The target is a bacterial DUF488 domain-containing protein: MTVRIVRLGSPRTEDEGTRIGTVRRPPRGVPKAEFASGNWYDVWYPNLAPSLETMKLGQAAASPEQWRAFEKQYKSEMSTPETSRTIELLATLSRQSNFSVGCYCEDEAHCHRSILRHLLEQAGADVHP

The starting antibody Fv (chains numbered sequentially, H: for heavy, L: for light, no prefix for target residues): VH: EVQLVQSGAEVKKPGESLKISCKGSGYTYDTTFIGWVRQMPGKGLEWMGIINSGNGYARYSPSFQGQVTISADKSISTAYLQWSSLKASDTAMYYCAREDNDFYGFDFWGQGTLVTVSS VL: DIVMTQSPDSLAVSLGERATINCKSSQSLANIYDGTDDLAWYQQKPGQPPKLLIYWAIYRFSGVPDRFSGSGSGTDFTLTISSLQAEDVAVYYCQQTLQIPDTFGQGTKVEIK

This is the structural model for those sequences.
Amino acid sequence: MTVRIVRLGSPRTEDEGTRIGTVRRPPRGVPKAEFASGNWYDVWYPNLAPSLETMKLGQAAASPEQWRAFEKQYKSEMSTPETSRTIELLATLSRQSNFSVGCYCEDEAHCHRSILRHLLEQAGADVHP
Amino acid sequence: EVQLVQSGAEVKKPGESLKISCKGSGYTYDTTFIGWVRQMPGKGLEWMGIINSGNGYARYSPSFQGQVTISADKSISTAYLQWSSLKASDTAMYYCAREDNDFYGFDFWGQGTLVTVSS
Amino acid sequence: DIVMTQSPDSLAVSLGERATINCKSSQSLANIYDGTDDLAWYQQKPGQPPKLLIYWAIYRFSGVPDRFSGSGSGTDFTLTISSLQAEDVAVYYCQQTLQIPDTFGQGTKVEIK
């Protein structure tokens, strides 16, 4: 039983389970009835998405130092009681069921889902490679 | 460096068909949306429609629904705007632009394709 | 469709002076998911494609000079050029990005007085 870190919109794996969209907004121009069938997500959970200001840091990052500023701020936002308890809950559930979390951008290394992967690992999640 | 490169200017007669292209580079094509914008001579910008580059699903302004076809070939990172039968009133500059996934504005624009339709 | 109305249609401003462009939407542009206003501002110089200046009503796009600022919310928005420079002569457009079909304002031409 494992949690996968996925790109929203990508094809599903056979045993992926519930796909959780950790994004501020749904995919634009897609009817709500097509969110699941279009492989976007089954559940919308913006509480694990970066805040507006943190998104701006990530969008503007052009150097390793600028990216580290984004990482630091996202980790800070994921350290509140609400977010840290949700991450701990998901980490526990990952050892007993299959599900995924994701965001839109292609390159995981430059998206908050790469940081979310590490936070889940630190919380004891069974994270798919 | 994000780039959108459009096909060259076209001179056509009424009733002819036309397909113009917009090739993207410097980003991951299949996770973005490409929009088309018309600008008639001396006029403002008109949103024509948008296409999901990944699955080819297009949405149109009511003014352009049934008047043009927006399509994409993600294997070559290219979006298309197509007319089956041009009219003189289709004379305009046509821009493609990439929609940002988060704020939905057009962050990068093609250079434009001038289409002239005259007898 | 959301109608976007800009005012004025044209504006003449002395170099170094403040230029103010207004944009009004026929309905609120506040996104239901996060309350952020889905409004963008563009600059189009003669013979060039438009360039993005402002997104989410108030945020400056990368590389845009500090003299450009956006303000407003709901249905009433403003683009301000705090000290007009010669290279700022252009047509400026607002765009709502809340609902498909997106719509642009009719444009505001800014020129030097």

All structures and binding effects here came from computation rather than measurement.

The first design combined H:F33W in CDR-H1 and H:N52L in CDR-H2, where the old residues only grazed R28 and W40, respectively. The pair seemed favorable to predicted binding, and this design became the parent, the base for further mutations. H:W33 lightly touched R28, G29 and V30, while H:L52 packed against W40. Leucine plausibly suited the nonpolar indole face better than asparagine, although neither mutation was tested alone.

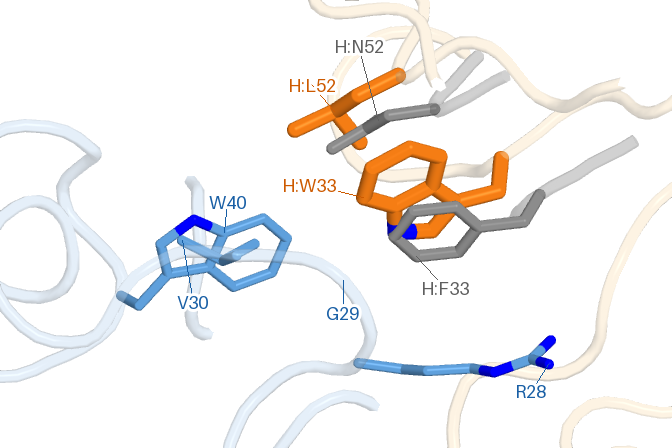
H:F33W and H:N52L near R28, G29, V30 and W40, with old side chains gray, new ones orange and target residues blue. Here and below, any dashes link polar atoms that lie close in one sampled model; the text follows the consensus of the predictions, so the two can differ.

H:F103L changed a CDR-H3 residue lying against Q59, and L:D38V changed a CDR-L1 residue salt-bridged to R25. Together they made predicted binding weaker, and the parent stayed. Leucine still met Q59, but valine hardly reached R25, which also lost its packing with L:N31. Removing the arginine's charge partner was the likely cost.

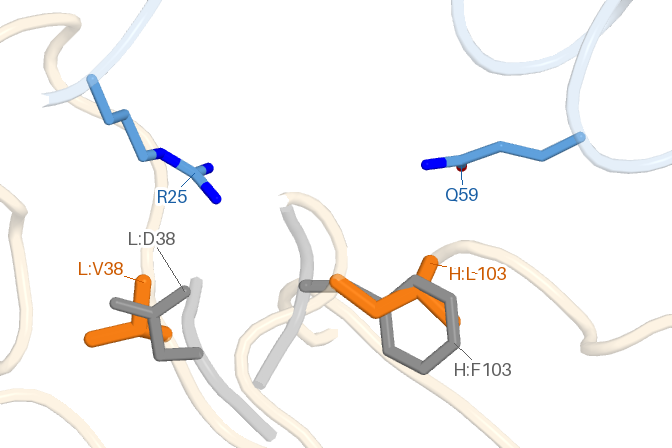
H:F103L and L:D38V with R25 and Q59.

Next came H:D100E, at a CDR-H3 residue skimming Q59, and L:S62M, at a CDR-L2 residue without steady contact. When binding was modelled, the result was near parity with the parent, which was retained. The longer glutamate packed against Q59, but the pose shifted and H:D30 and H:T31 let go of R7. Gains and losses may have cancelled.

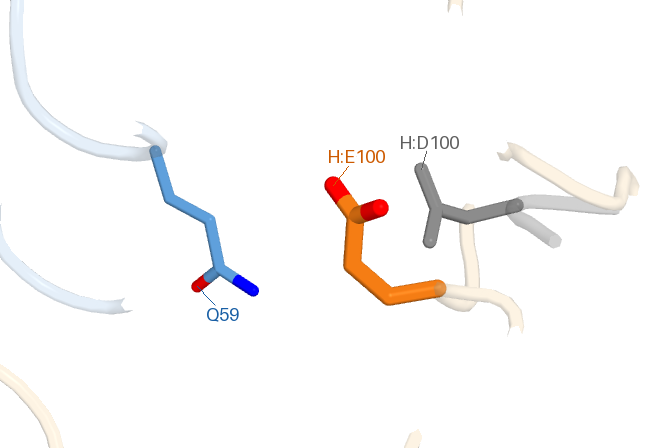
H:D100E beside Q59.

In CDR-H2, H:L52G replaced the leucine on W40, and H:R59I replaced an arginine hydrogen-bonded to the G29 backbone. These appeared unfavorable to predicted binding and were dropped. Glycine made no lasting contact, and isoleucine merely brushed R28. Either the lost packing or the lost hydrogen bond could have been responsible.

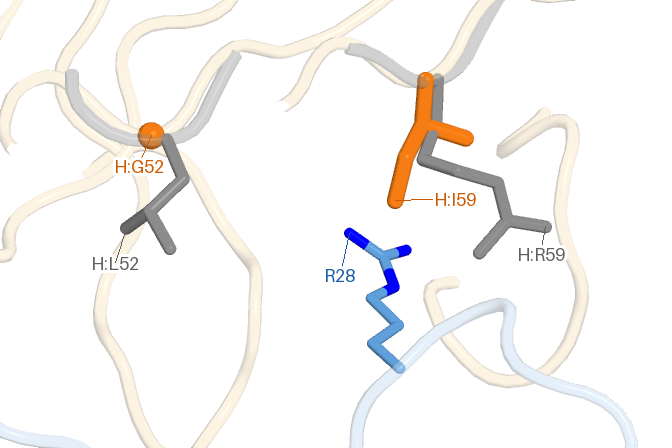
H:R59I and H:L52G with R28, the old binder overlaid on the new pose.

L:T36A shortened a CDR-L1 residue resting on L52 of a target helix, while L:L98V altered a CDR-L3 residue with no stable contact. The mutations made computed binding stronger, and both entered the parent. Alanine still rested on L52, valine stayed clear of the target, and H:T28 lost a hydrogen bond to E106. These contacts did not explain the gain.

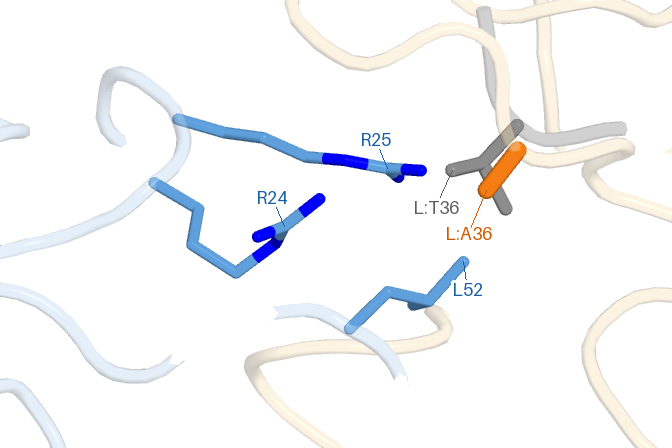
L:T36A with R24, R25 and L52.

H:T32Y enlarged a CDR-H1 residue that had no steady partner, and H:Y57I replaced a CDR-H2 ring lying on P31. The binding prediction was a gain over the parent, so both were kept. H:Y32 packed against E106 and hydrogen-bonded to it, H:I57 settled on V30, and H:T28 regained its bond to E106. Tyrosine's reach and isoleucine's nonpolar fit probably outweighed the lost contacts of H:D30 with R7 and H:F103 with Q59.

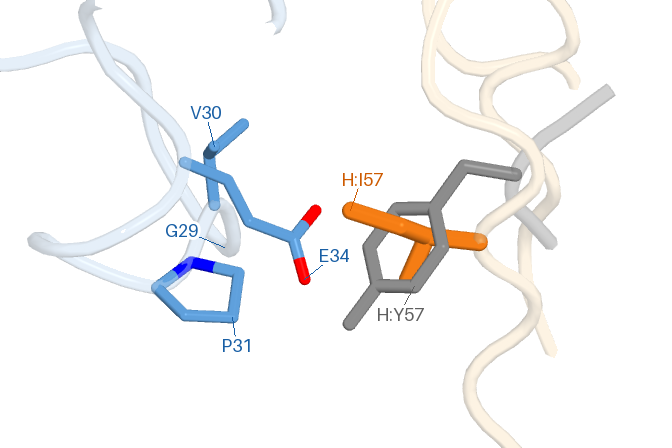
H:Y57I among G29, V30, P31 and E34.

H:I57V trimmed the side chain on V30, and L:D38Y replaced the aspartate paired with R25. In the model they seemed highly unfavorable to binding, and neither was kept. Valine lost hold of V30, tyrosine scarcely met R25, and L:N31 and L:D34 stopped packing on that arginine. As with L:D38V, losing the charge probably unsettled the surrounding contacts.

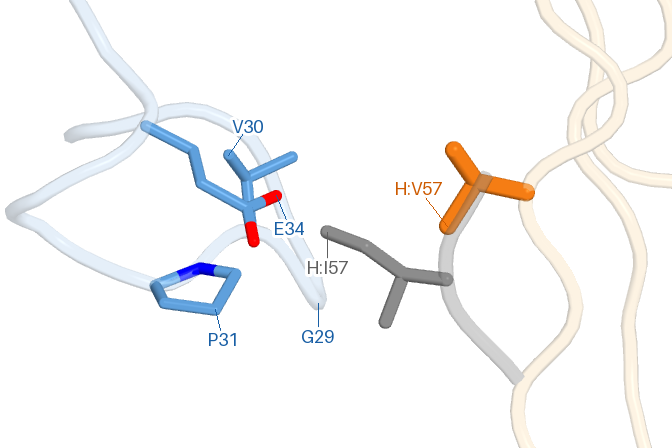
H:I57V among G29, V30, P31 and E34.

H:D102G removed a CDR-H3 side chain packed against M55, and L:T97P changed a CDR-L3 residue with a backbone hydrogen bond to R28. They made predicted binding much weaker and were discarded. Proline preserved the bond, but glycine lost M55 and L:I100 came away from R28. Lost packing or altered loop flexibility may have been the cause.

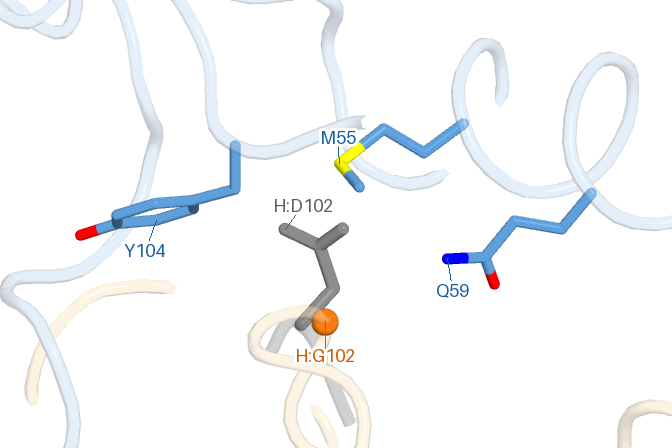
H:D102G with target residues M55, Q59 and Y104.

L:N31Y changed a CDR-L1 residue against R25, while L:Y55F changed a framework tyrosine hydrogen-bonded to Q59. Modelled binding showed a large loss relative to the parent, which stood. Both new rings packed on the old partners, but the Q59 bond vanished, as did L:D34 packing on R25 and H:I57 packing on V30. The missing hydroxyl and crowding near R25 were both plausible causes.

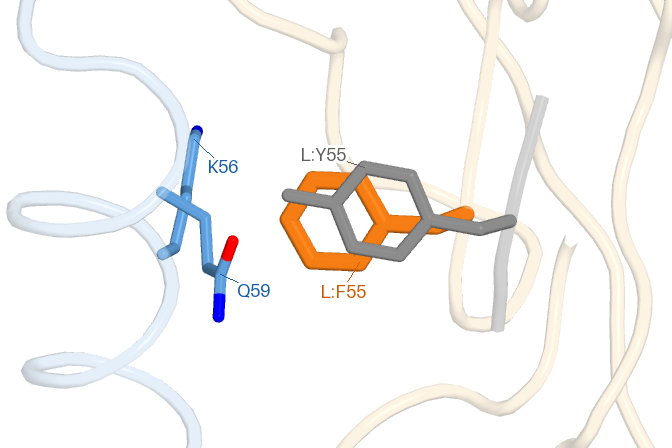
L:Y55F beside K56 and Q59.

H:N55L replaced a CDR-H2 asparagine hydrogen-bonded to W40, and H:Y104L replaced a CDR-H3 ring lying against R25 and R28. The pair appeared very unfavorable to computed binding and was set aside. H:L55 only grazed G38 and W40, and H:L104 held R28 without R25. Leucine offers neither a polar group nor a flat face for arginine, and either lack could have mattered.

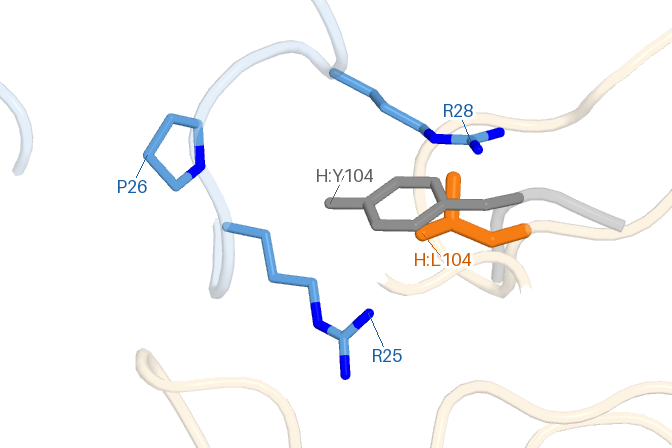
H:Y104L with R25, P26 and R28.

H:Y32G removed the ring bonded to E106, and H:Y104F took the hydroxyl off the ring against R25 and R28. They made expected binding far weaker, leaving the parent unchanged. Phenylalanine kept its packing, whereas glycine lost E106 and H:T28 lost its hydrogen bond there. That suggested a cost at E106, without clearing H:Y104F.

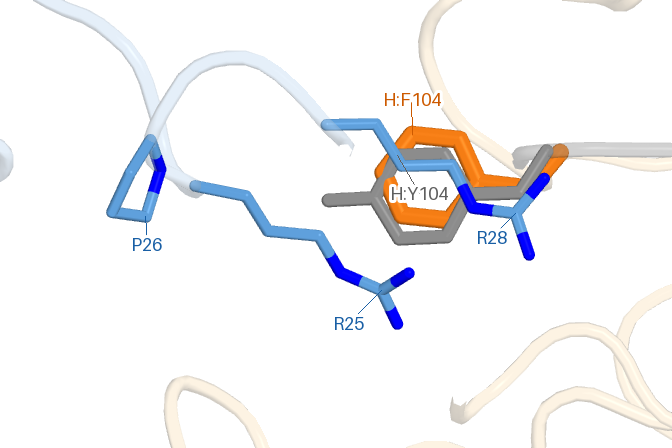
H:Y104F with R25, P26 and R28.

Within CDR-H3, H:E99Y replaced a salt-bridge partner of R28, and H:D102L replaced the aspartate on M55. The computed result was a loss of binding relative to the parent, and both were dropped. Tyrosine made only glancing contact with R28, as did leucine with M55, Q59 and C105. Uncharged bulk was apparently a poor substitute for acids near this arginine-rich loop.

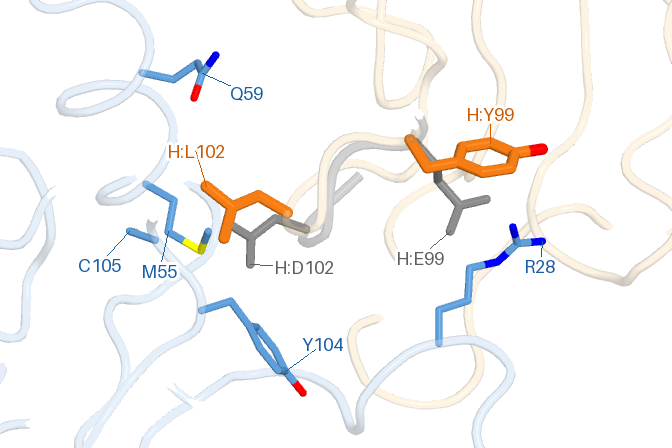
H:D102L and H:E99Y with target residues R28, M55, Q59, Y104 and C105.

L:Y33D replaced a CDR-L1 ring on P26 and W44, and L:Y59E replaced a CDR-L2 ring on K56. Together they seemed inconsequential for predicted binding and were not adopted. Aspartate lightly touched R24, R25, P26 and W44, while glutamate still lay against K56. Added negative charge near basic residues may have offset the reduced packing.

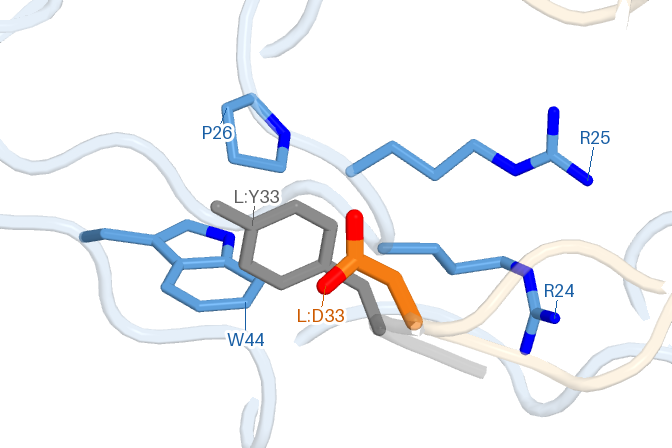
L:Y33D among R24, R25, P26 and W44.

H:Y104F, at the ring against R25 and R28, returned alongside L:T97A, at the residue backbone-bonded to R28. The pair made modelled binding much weaker and was rejected. Those contacts all survived, so they offered no explanation. Both designs containing H:Y104F had fared badly, hinting that the hydroxyl mattered, though each carried another mutation.

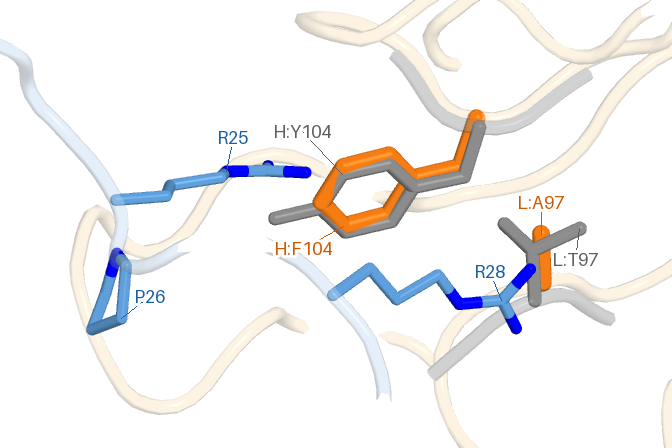
H:Y104F and L:T97A with R25, P26 and R28.

In CDR-L1, L:D34E lengthened the acid bridging R24 and R25, and L:A36N enlarged the residue on L52. Predicted binding showed a large loss, and the parent remained. Glutamate kept the salt bridges, but asparagine only skimmed L52, and H:T28 and H:T31 lost R7. The larger side chains may have disturbed the fit across the interface.

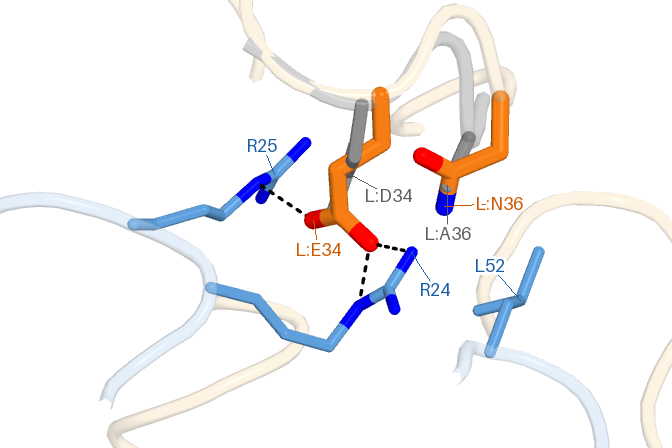
L:D34E and L:A36N with R24, R25 and L52.

L:Y59S, made alone, replaced the CDR-L2 tyrosine lying against K56. It appeared favorable to predicted binding and joined the parent. Serine hardly touched K56, so the gain belonged to this mutation without any new contact to explain it. Perhaps the ring had fitted awkwardly beside the helix.

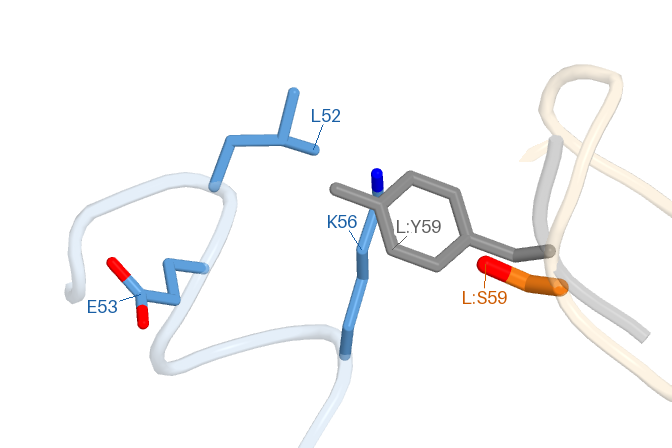
L:Y59S near L52, E53 and K56.

H:D102E lengthened the acid on M55, and H:Y104W enlarged the ring against R25 and R28. They left predicted binding about the same, so the parent was retained. Glutamate reached Q59 as well as M55, and tryptophan kept the arginine packing. Conserving the charge and an aromatic ring with a hydrogen-bond donor may explain the tolerance.

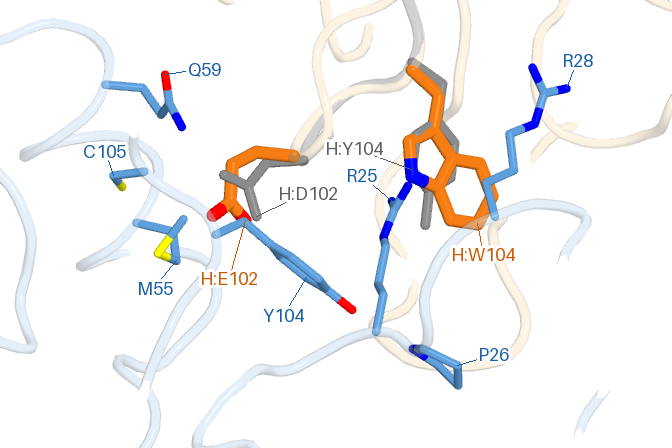
H:D102E and H:Y104W with target residues R25, P26, R28, M55, Q59, Y104 and C105.

The best design overall, predicted to bind far better than the start, carried H:T32Y, H:F33W, H:N52L, H:Y57I, L:T36A, L:Y59S and L:L98V: VH: EVQLVQSGAEVKKPGESLKISCKGSGYTYDTYWIGWVRQMPGKGLEWMGIILSGNGIARYSPSFQGQVTISADKSISTAYLQWSSLKASDTAMYYCAREDNDFYGFDFWGQGTLVTVSS VL: DIVMTQSPDSLAVSLGERATINCKSSQSLANIYDGADDLAWYQQKPGQPPKLLIYWAISRFSGVPDRFSGSGSGTDFTLTISSLQAEDVAVYYCQQTVQIPDTFGQGTKVEIK

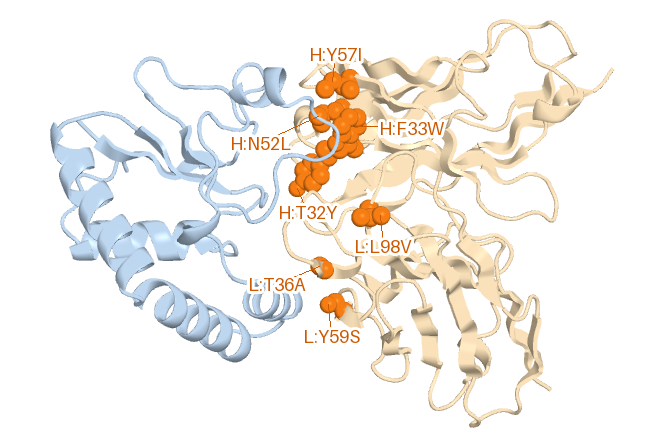
The final complex, with the target pale blue, the binder pale orange and side chains that differ from the start as orange spheres.

For this target, the predictions favored surrounding the R24 to R28 loop with acids and aromatic rings: L:D34 at R24 and R25, L:D38 at R25, and H:E99, L:D102 and H:W33 at R28. At H:104 they favored a ring bearing a polar group, either tyrosine or, alongside H:D102E, tryptophan. Around this core they favored nonpolar H:L52 on W40 and H:I57 on V30, an acid at H:102 against M55, and hydrogen bonds from H:Y32 to E106, H:N55 to W40 and H:R59 to G29. Beside the helix, where L:Y55 and L:W56 packed, small residues did best at L:36 and L:59.

The predictions argued against neutralizing the arginines' acidic partners, stripping polar groups from H:Y104, H:N55 or L:Y55, placing glycine at contact positions, and adding bulk at L:31, L:34 or L:36. Only L:Y59S was tested alone, so the other preferences remain inferences from paired mutations and modelled contacts.